# Editing a nanobody against a DUF7344 protein

How does a binder cover a surface where greasy and aromatic side chains lie among charges? It must bury the former while giving any polar group it covers a partner to replace water. That problem is posed by a largely helical site on a DUF7344 domain-containing protein from Natronosalvus, whose sequence here may be a single domain.

Target: MDLIFTALSAGPRRRVLAELYDQPVDGVQVPEAILNDGEERRDLEIALYHKHLPLLDDYGFIDWDPKTNRVAKGRRFDDLQPVLESFNDQADEVSIPCPREAQS

Starting nanobody: QVQLVESGGGLVQAGGSLRLSCTASGRTSSIFAMAWFRQAPGKEREFLATVYVKKDSTYYMDSVKGRFTISRDKGKNTVYLQMDSLKPEDTAVYYCTALVRDDYASEYWGQGTQVTVSS

Predicted structure:
Amino acid sequence: MDLIFTALSAGPRRRVLAELYDQPVDGVQVPEAILNDGEERRDLEIALYHKHLPLLDDYGFIDWDPKTNRVAKGRRFDDLQPVLESFNDQADEVSIPCPREAQS
Amino acid sequence: QVQLVESGGGLVQAGGSLRLSCTASGRTSSIFAMAWFRQAPGKEREFLATVYVKKDSTYYMDSVKGRFTISRDKGKNTVYLQMDSLKPEDTAVYYCTALVRDDYASEYWGQGTQVTVSS
Repeated sequence: MDLIFTALSAGPRRRVLAELYDQPVDGVQVPEAILNDGEERRDLEIALYHKHLPLLDDYGFIDWDPKTNRVAKGRRFDDLQPVLESFNDQADEVSIPCPREAQS
Repeated sequence: QVQLVESGGGLVQAGGSLRLSCTASGRTSSIFAMAWFRQAPGKEREFLATVYVKKDSTYYMDSVKGRFTISRDKGKNTVYLQMDSLKPEDTAVYYCTALVRDDYASEYWGQGTQVTVSS
């Protein structure tokens, strides 16, 4: 449980996990899949490669290939699904920040 | 607790080489990534390169790719930064970092080692 809360405690990590939750495909390309309008691509890329992706990969929530920048669900991703589902349902019913809200 | 000690910095002429070392001690079995940053006077810290322990793979920022090589001694929790073709703009304090598998995703930093590249 503490690993789950740590995984969800940073915006970029939440965006990666939410993107994987919503897609039936074999993974996503980062930083492209989670880059918001107006966000500095280079800053997001550094944060992902230095800390966020290595952390999620080490916890087993994602399976990440640093050479191709491809991120897929890890062996422990299913531990996150109840929390991600509840989080998205609450975002739909209340006004809270959500990884899917885009401002342009 | 993890302690990181950098060494190998110094003064070198442009075009020269240096090899930095960083040795981790303490509770090192939970380290899952080690990286190098630098900070030049008046600039923000700059991420340079990282090695990922389990994947045994590396990542480099474009600014140093081809000139700097990160490597790890698997048996000694030591990471190296081989710096070739040094330029005056590489002058900075170089920091070693480690990411530790714990409930807080702790990040540890060394005190840094000065590299000065003269023209």

Every structure, and every gain, loss or tie, is computed rather than measured. Numbering runs sequentially along each chain, without an antibody scheme. Edits are always to the binder, and each trial is compared with the parent sequence, the best design so far.

## Trial 1: Ser106Asn

Q: What does an amide do at this CDR3 position?

A: Ser106Asn is predicted to be neutral, so the parent sequence stays. Neither side chain makes steady contact with the target.

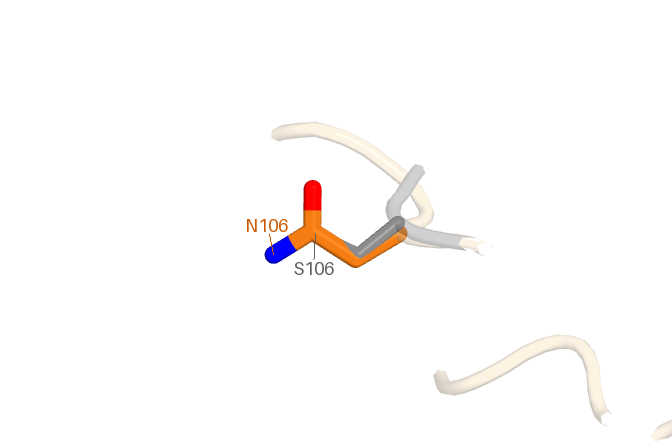
Ser106Asn, with the old side chain gray and the new one orange; target residues, otherwise blue, are too distant to appear. Only one of the repeated predictions is pictured each time, with dashes for its possible hydrogen bonds; the text goes by what most predictions agree on, which may be fewer bonds.

## Trial 2: Leu99Asn and Ala105Gly

Q: What follows from removing nonpolar carbon from CDR3?

A: Leu99Asn with Ala105Gly leaves predicted binding about level and is not kept. Position 99 trades packing on target Lys51 for a hydrogen bond to the target's His50 backbone, while position 105 loosens its contact with target Leu55. These changes may offset each other.

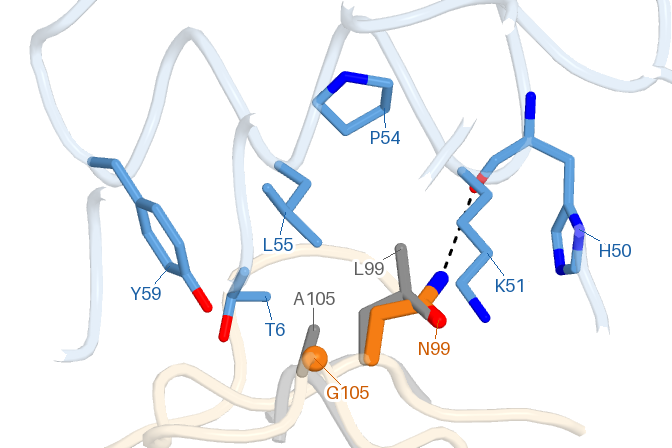
Leu99Asn and Ala105Gly with target Thr6, His50, Lys51 and Leu55.

## Trial 3: Thr50Val and Ser57Pro

Q: How does CDR2 fare without these two hydroxyls?

A: Thr50Val with Ser57Pro gives a large predicted loss. Position 50 only grazes target Tyr49 either way, and position 57 goes from brushing target Pro66 to packing on target Lys67. The contacts do not explain the loss, though proline may strain the loop.

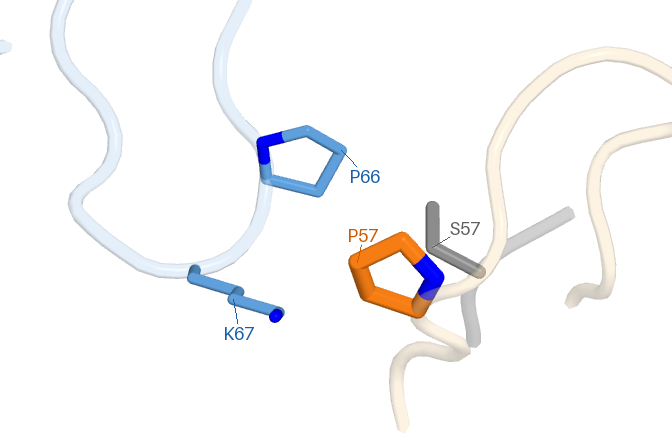
Ser57Pro with target Pro66 and Lys67.

## Trial 4: Ala33Asn

Q: What happens when a CDR1 methyl becomes an amide?

A: Ala33Asn is predicted to bind better and becomes the parent sequence. Alanine has no steady contact, whereas asparagine hydrogen-bonds to the target's His50 backbone and packs on its Pro54, plausibly satisfying a polar group at little cost in space. Binder Tyr52 also switches its hydrogen bond from the target's Tyr49 backbone to target Asp57.

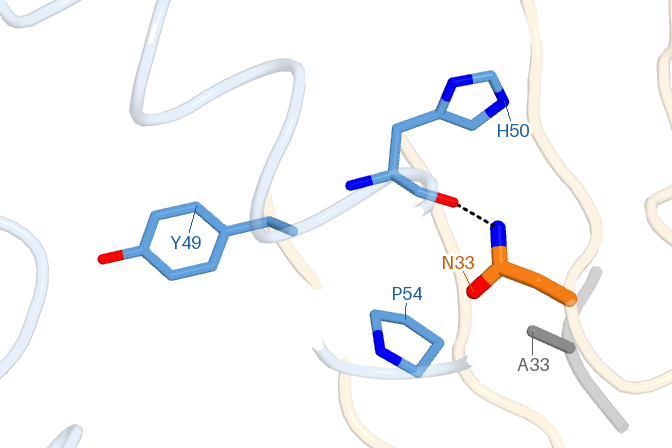
Ala33Asn with target Tyr49, His50 and Pro54.

## Trial 5: Tyr52Phe and Tyr59Asp

Q: What comes of replacing two CDR2 tyrosines?

A: Tyr52Phe with Tyr59Asp is predicted to be strongly deleterious, and no reliable pose emerges. In the parent sequence, Tyr52 hydrogen-bonds to target Asp57 and the Asp58 backbone, while binder Tyr59 bonds to target Glu45. Phenylalanine lacks the hydroxyl, and aspartate might repel Glu45.

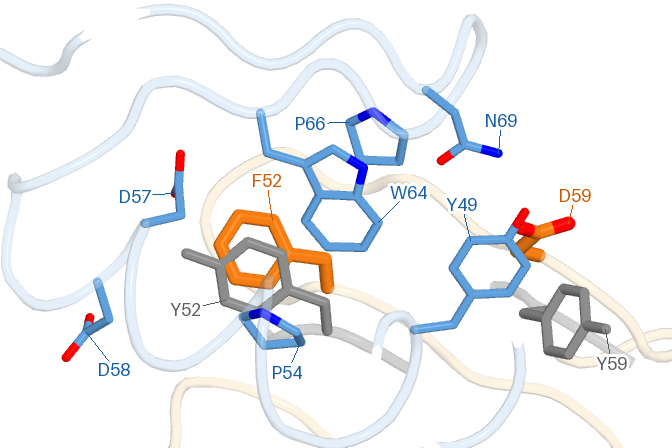
Tyr52Phe and Tyr59Asp with target Tyr49, Asp57, Asp58 and Trp64.

## Trial 6: Tyr59Leu and Asp102Gln

Q: How do leucine in CDR2 and glutamine in CDR3 fare?

A: Tyr59Leu with Asp102Gln is predicted to bind far worse. Leucine packs on target Tyr49 and Trp64 but cannot hydrogen-bond to target Glu45. Position 102 loses its backbone hydrogen bond to the target's Tyr59. Either missing bond could matter.

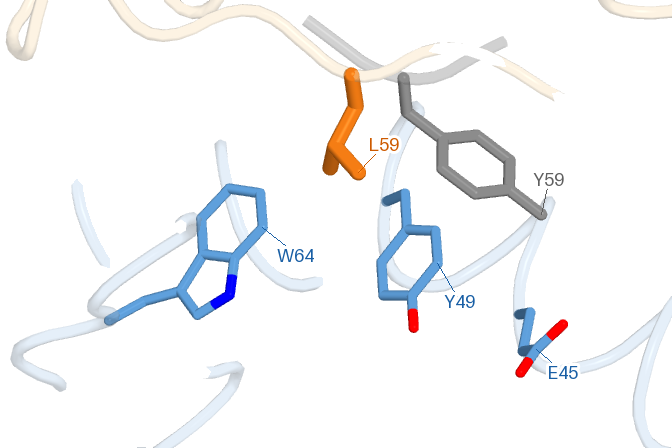
Tyr59Leu with target Glu45, Tyr49 and Trp64.

## Trial 7: Tyr52Leu and Tyr59Glu

Q: What do leucine and glutamate do in place of the tyrosines?

A: A large predicted loss follows Tyr52Leu with Tyr59Glu. Leucine still packs on target Pro54 and Trp64 but loses the bonds to target Asp57 and Asp58. Glutamate bonds to target Asn69 instead of Glu45. Packing apparently cannot replace the original polar pairings.

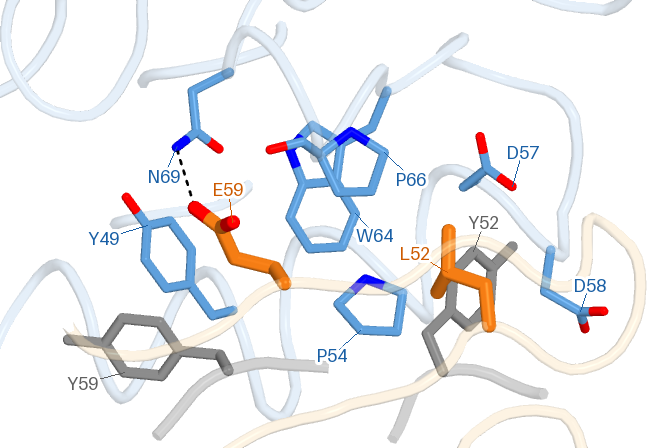
Tyr52Leu and Tyr59Glu with target Pro54, Asp57, Trp64 and Asn69.

## Trial 8: Asp103Pro and Tyr104Leu

Q: What if this stretch of CDR3 becomes nonpolar?

A: Asp103Pro with Tyr104Leu is predicted to be neutral and is set aside. Proline removes a negative charge near target Asp2 and preserves the backbone hydrogen bond to target Thr6, which position 104 only skims before and after. The apparent charge clash may cost little.

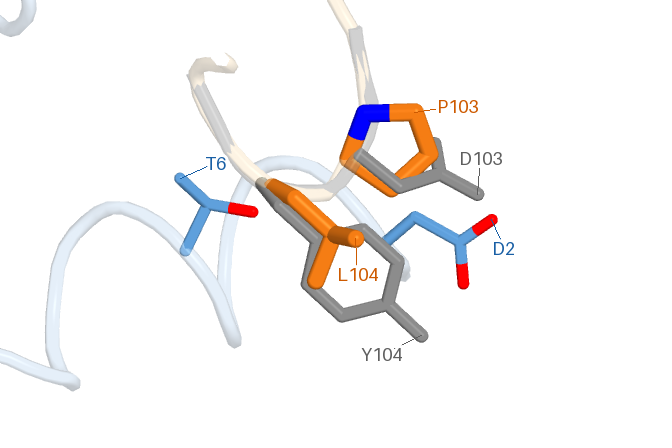
Asp103Pro and Tyr104Leu with target Asp2 and Thr6.

## Trial 9: Lys54Trp and Lys55Ser

Q: What is the effect of neutralizing two CDR2 lysines?

A: Lys54Trp with Lys55Ser is predicted to bind much worse. Both lysines form salt bridges with target Asp57, and Lys55 also reaches target Asp63 and the Trp64 backbone. Neither replacement holds a steady contact, suggesting that this acidic patch needs a positive partner.

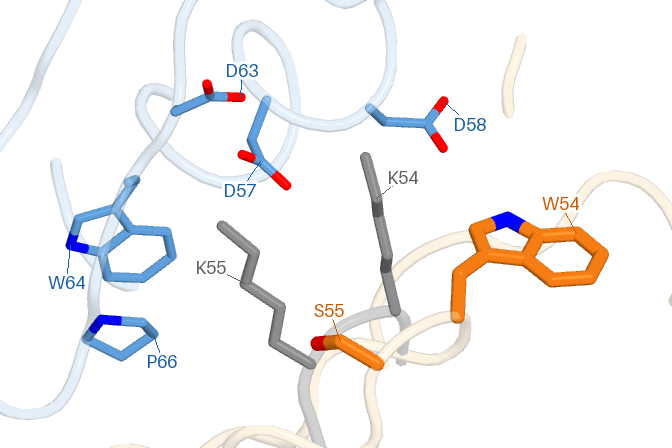
Lys54Trp and Lys55Ser with target Asp57, Asp63 and Trp64.

## Trial 10: Tyr104Ser and Ser106Tyr

Q: What if tyrosine and serine swap places in CDR3?

A: Tyr104Ser with Ser106Tyr is predicted to be beneficial, and both enter the parent sequence. Where tyrosine grazed target Thr6, serine packs on target Leu55 and bonds through its backbone to target Lys51. Position 106 still has no steady contact. A smaller residue may let the loop settle closer, but neither edit is tested alone.

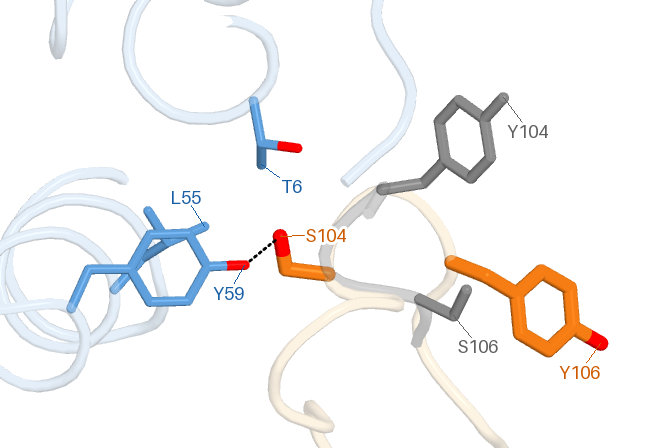
Tyr104Ser and Ser106Tyr with target Thr6, Leu55 and Tyr59, the old binder laid onto the new pose.

## Trial 11: Thr50Tyr

Q: What does an aromatic ring do at CDR2 position 50?

A: Thr50Tyr brings a large predicted loss. Threonine packs on target His50, and tyrosine adds target Tyr49 and Trp64. However, binder Tyr59 loses its bond to target Glu45, and binder Asp62 its salt bridge with target Arg42. The ring probably crowds out neighboring interactions.

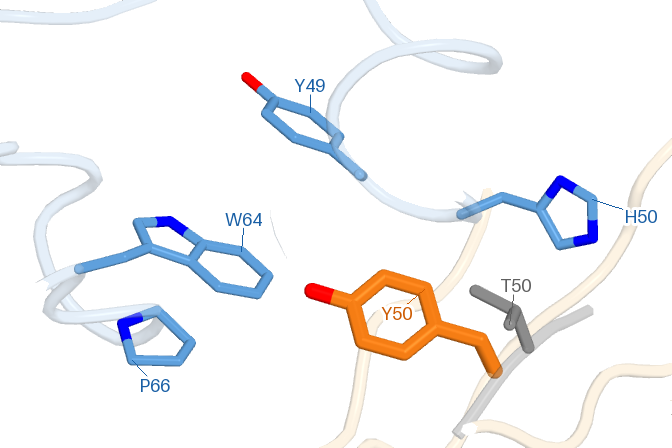
Thr50Tyr with target Tyr49, His50 and Trp64.

## Trial 12: Asn33His and Asp102Glu

Q: How do larger polar residues fare in CDR1 and CDR3?

A: Asn33His with Asp102Glu is predicted to be strongly deleterious. Histidine keeps the bond to the target's His50 backbone and adds one to its Tyr49 backbone, but glutamate loses the backbone bond to target Tyr59. Glutamine lost it too, hinting that position 102 suits a short side chain, although histidine's bulk may contribute.

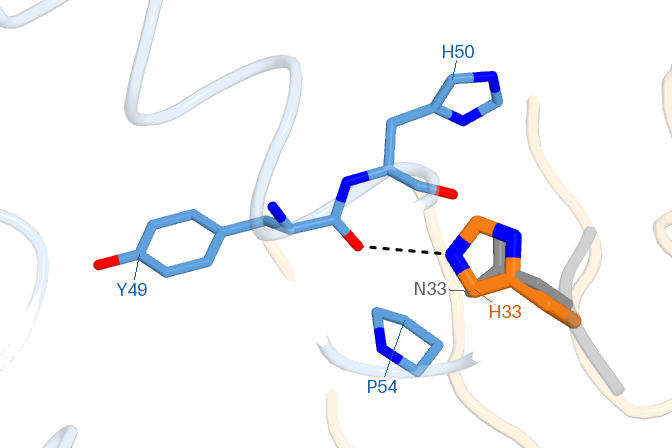
Asn33His with target Tyr49, His50 and Pro54.

## Trial 13: Phe32Arg and Ser57Val

Q: What do arginine in CDR1 and valine in CDR2 bring?

A: Phe32Arg with Ser57Val makes little predicted difference, so the parent sequence stands. Arginine retains packing on target Pro54 and Leu55 and forms a salt bridge with target Asp58. Valine extends packing from target Pro66 to Tyr49 and Trp64. Binder Lys54 loses its bonds to target Asp57, perhaps offsetting these additions.

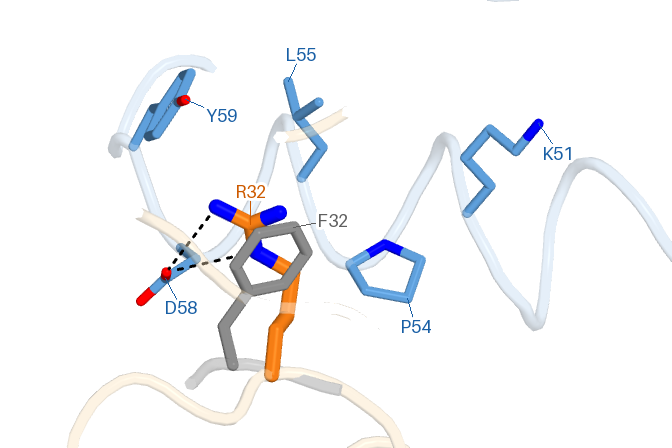
Phe32Arg with target Pro54, Leu55 and Asp58.

## Trial 14: Ser57Asp and Glu107Tyr

Q: What if CDR2 gains an acid while CDR3 loses one?

A: Ser57Asp with Glu107Tyr is predicted to bind far worse, with no dependable pose. The edits remove the glutamate that hydrogen-bonds to target His50 and put a charge where serine meets nonpolar target Pro66. Either could be responsible.

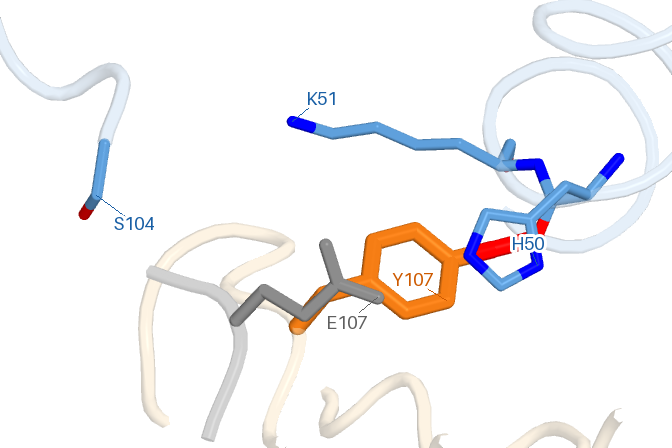
Glu107Tyr with target His50 and Lys51.

## Trial 15: Asn33Val and Thr50Phe

Q: How do hydrophobic residues fare at positions 33 and 50?

A: Asn33Val with Thr50Phe produces a large predicted loss. Valine keeps the packing on target Pro54 but loses the bond to the His50 backbone. Phenylalanine spreads onto target Tyr49 and Trp64, and binder Tyr59 again loses target Glu45, consistent with crowding.

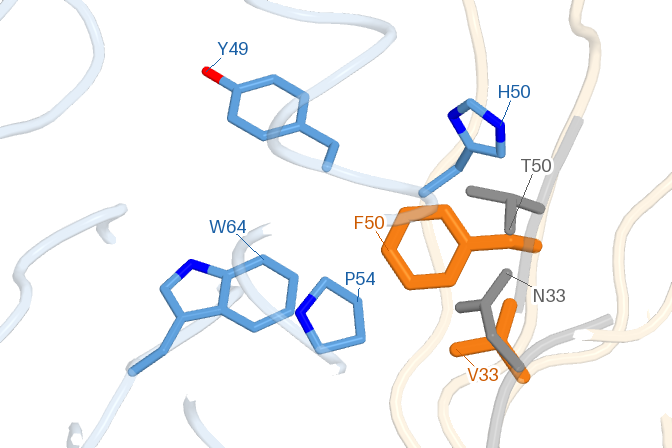
Asn33Val and Thr50Phe with target Tyr49, His50, Pro54 and Trp64.

## Trial 16: Asn33Val and Ser57Glu

Q: What happens when that valine accompanies a CDR2 glutamate?

A: Asn33Val with Ser57Glu is predicted to bind much worse. The bond to the target's His50 backbone disappears, and binder Tyr52 returns from target Asp57 to the Tyr49 backbone. Glutamate packs on target Pro66 and Lys67 without forming a salt bridge, so its charge may go unsatisfied.

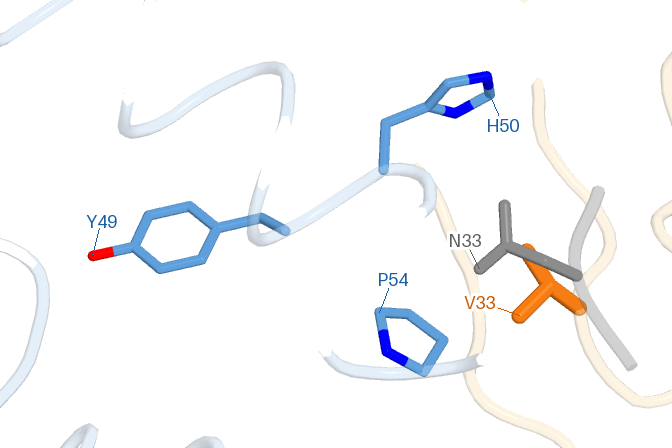
Asn33Val with target Tyr49, His50 and Pro54.

## Trial 17: Asn33Phe and Tyr59Glu

Q: What comes of adding a ring to CDR1 and removing one from CDR2?

A: Asn33Phe with Tyr59Glu is predicted to be severely deleterious, and the pose is uncertain. Neither replacement side chain can donate a hydrogen bond as the originals do, to the target's His50 backbone and Glu45. Phenylalanine may also be too bulky.

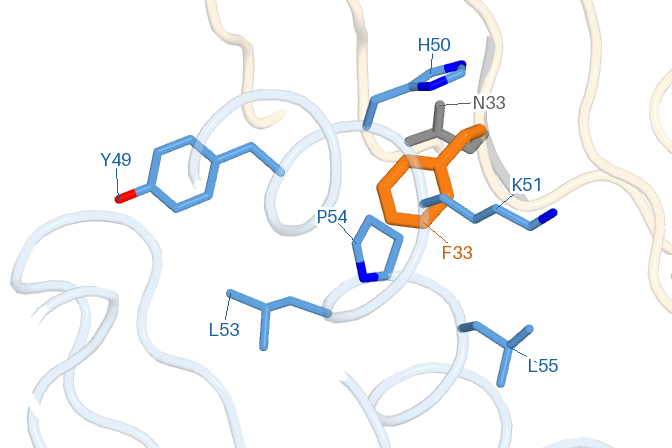
Asn33Phe with target Tyr49, His50 and Pro54, the variant laid onto the earlier design's pose.

## Trial 18: Lys54Tyr and Tyr59Lys

Q: What if lysine and tyrosine swap places in CDR2?

A: Lys54Tyr with Tyr59Lys gives a large predicted loss. The pose shifts, and position 54 loses its salt bridge with target Asp57. Although lysine could pair with target Glu45, it bonds to target Asn69 and the Pro66 backbone instead. Complementary charge alone apparently does not secure a contact.

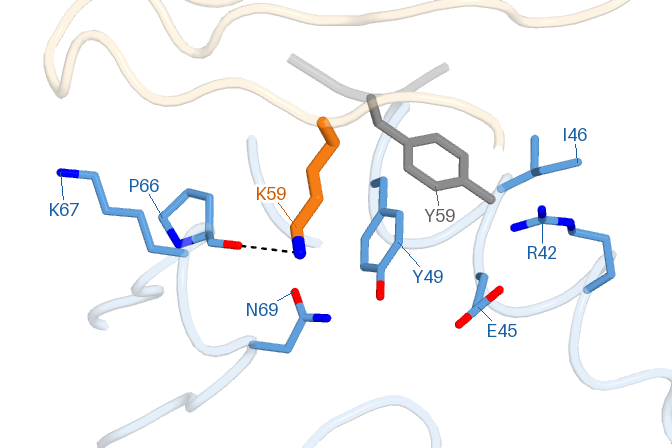
Tyr59Lys with target Glu45, Tyr49, Pro66 and Asn69.

## Trial 19: Phe32Arg and Ser104Asp

Q: How does arginine in CDR1 combine with aspartate in CDR3?

A: Phe32Arg with Ser104Asp is a predicted gain, and both are kept. Arginine preserves phenylalanine's packing and adds a salt bridge with target Asp58. Aspartate gives up the backbone bond to target Lys51 but packs on target Thr6, Leu55 and Tyr59. Both new residues hydrogen-bond to target Tyr59, perhaps outweighing binder Lys54's lost bonds to target Asp57. Arginine was neutral alongside Ser57Val, so the benefit may depend on its partner.

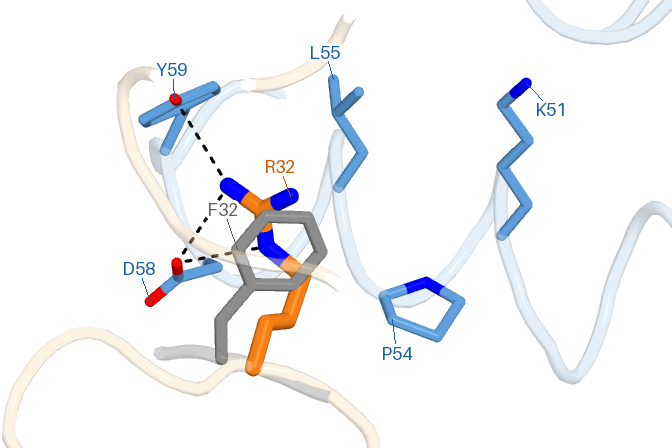
Phe32Arg with target Pro54, Leu55, Asp58 and Tyr59.

## What this target wants

The best design carries Phe32Arg, Ala33Asn, Tyr104Asp and Ser106Tyr. It is predicted to bind far better than the start, with a confidently modelled interface.

Final nanobody: QVQLVESGGGLVQAGGSLRLSCTASGRTSSIRNMAWFRQAPGKEREFLATVYVKKDSTYYMDSVKGRFTISRDKGKNTVYLQMDSLKPEDTAVYYCTALVRDDDAYEYWGQGTQVTVSS

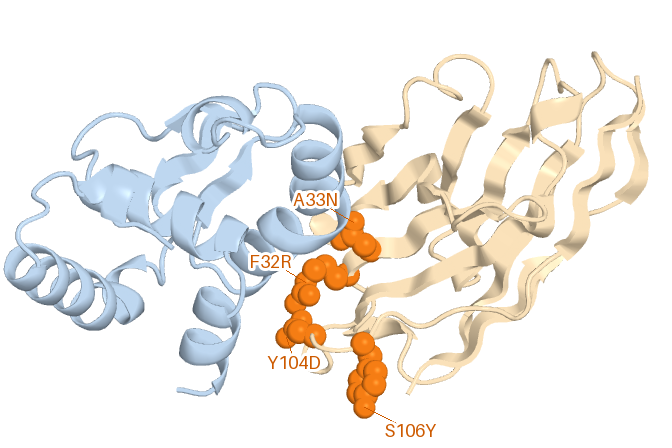
The final complex, target pale blue and binder pale orange, with side chains that differ from the start as orange spheres.

Around target His50, the predictions favor a compact hydrogen-bond donor at binder position 33 and a small residue at 50. Asn33 is the only gain traced to a single edit. Binder Phe47 and Leu99 supply packing here, and Glu107 a hydrogen bond.

Toward the target's acids, they favor binder Tyr52 and Tyr59, which combine packing with hydrogen bonding, and positive charge from Lys55, Arg32 and Arg101. Binder Lys54's salt bridge appears dispensable. Around target Tyr59, they favor binder Asp102 and Asp104 together with Arg32.

The predictions argue against aromatic bulk at binder position 50. Less certainly, because these edits come in pairs, they disfavor replacing Asn33, either CDR2 tyrosine or Lys55, lengthening Asp102, and placing proline or an acid at 57. Extra packing seems a poor trade whenever it displaces the hydrogen bonds that hold the loops to this site.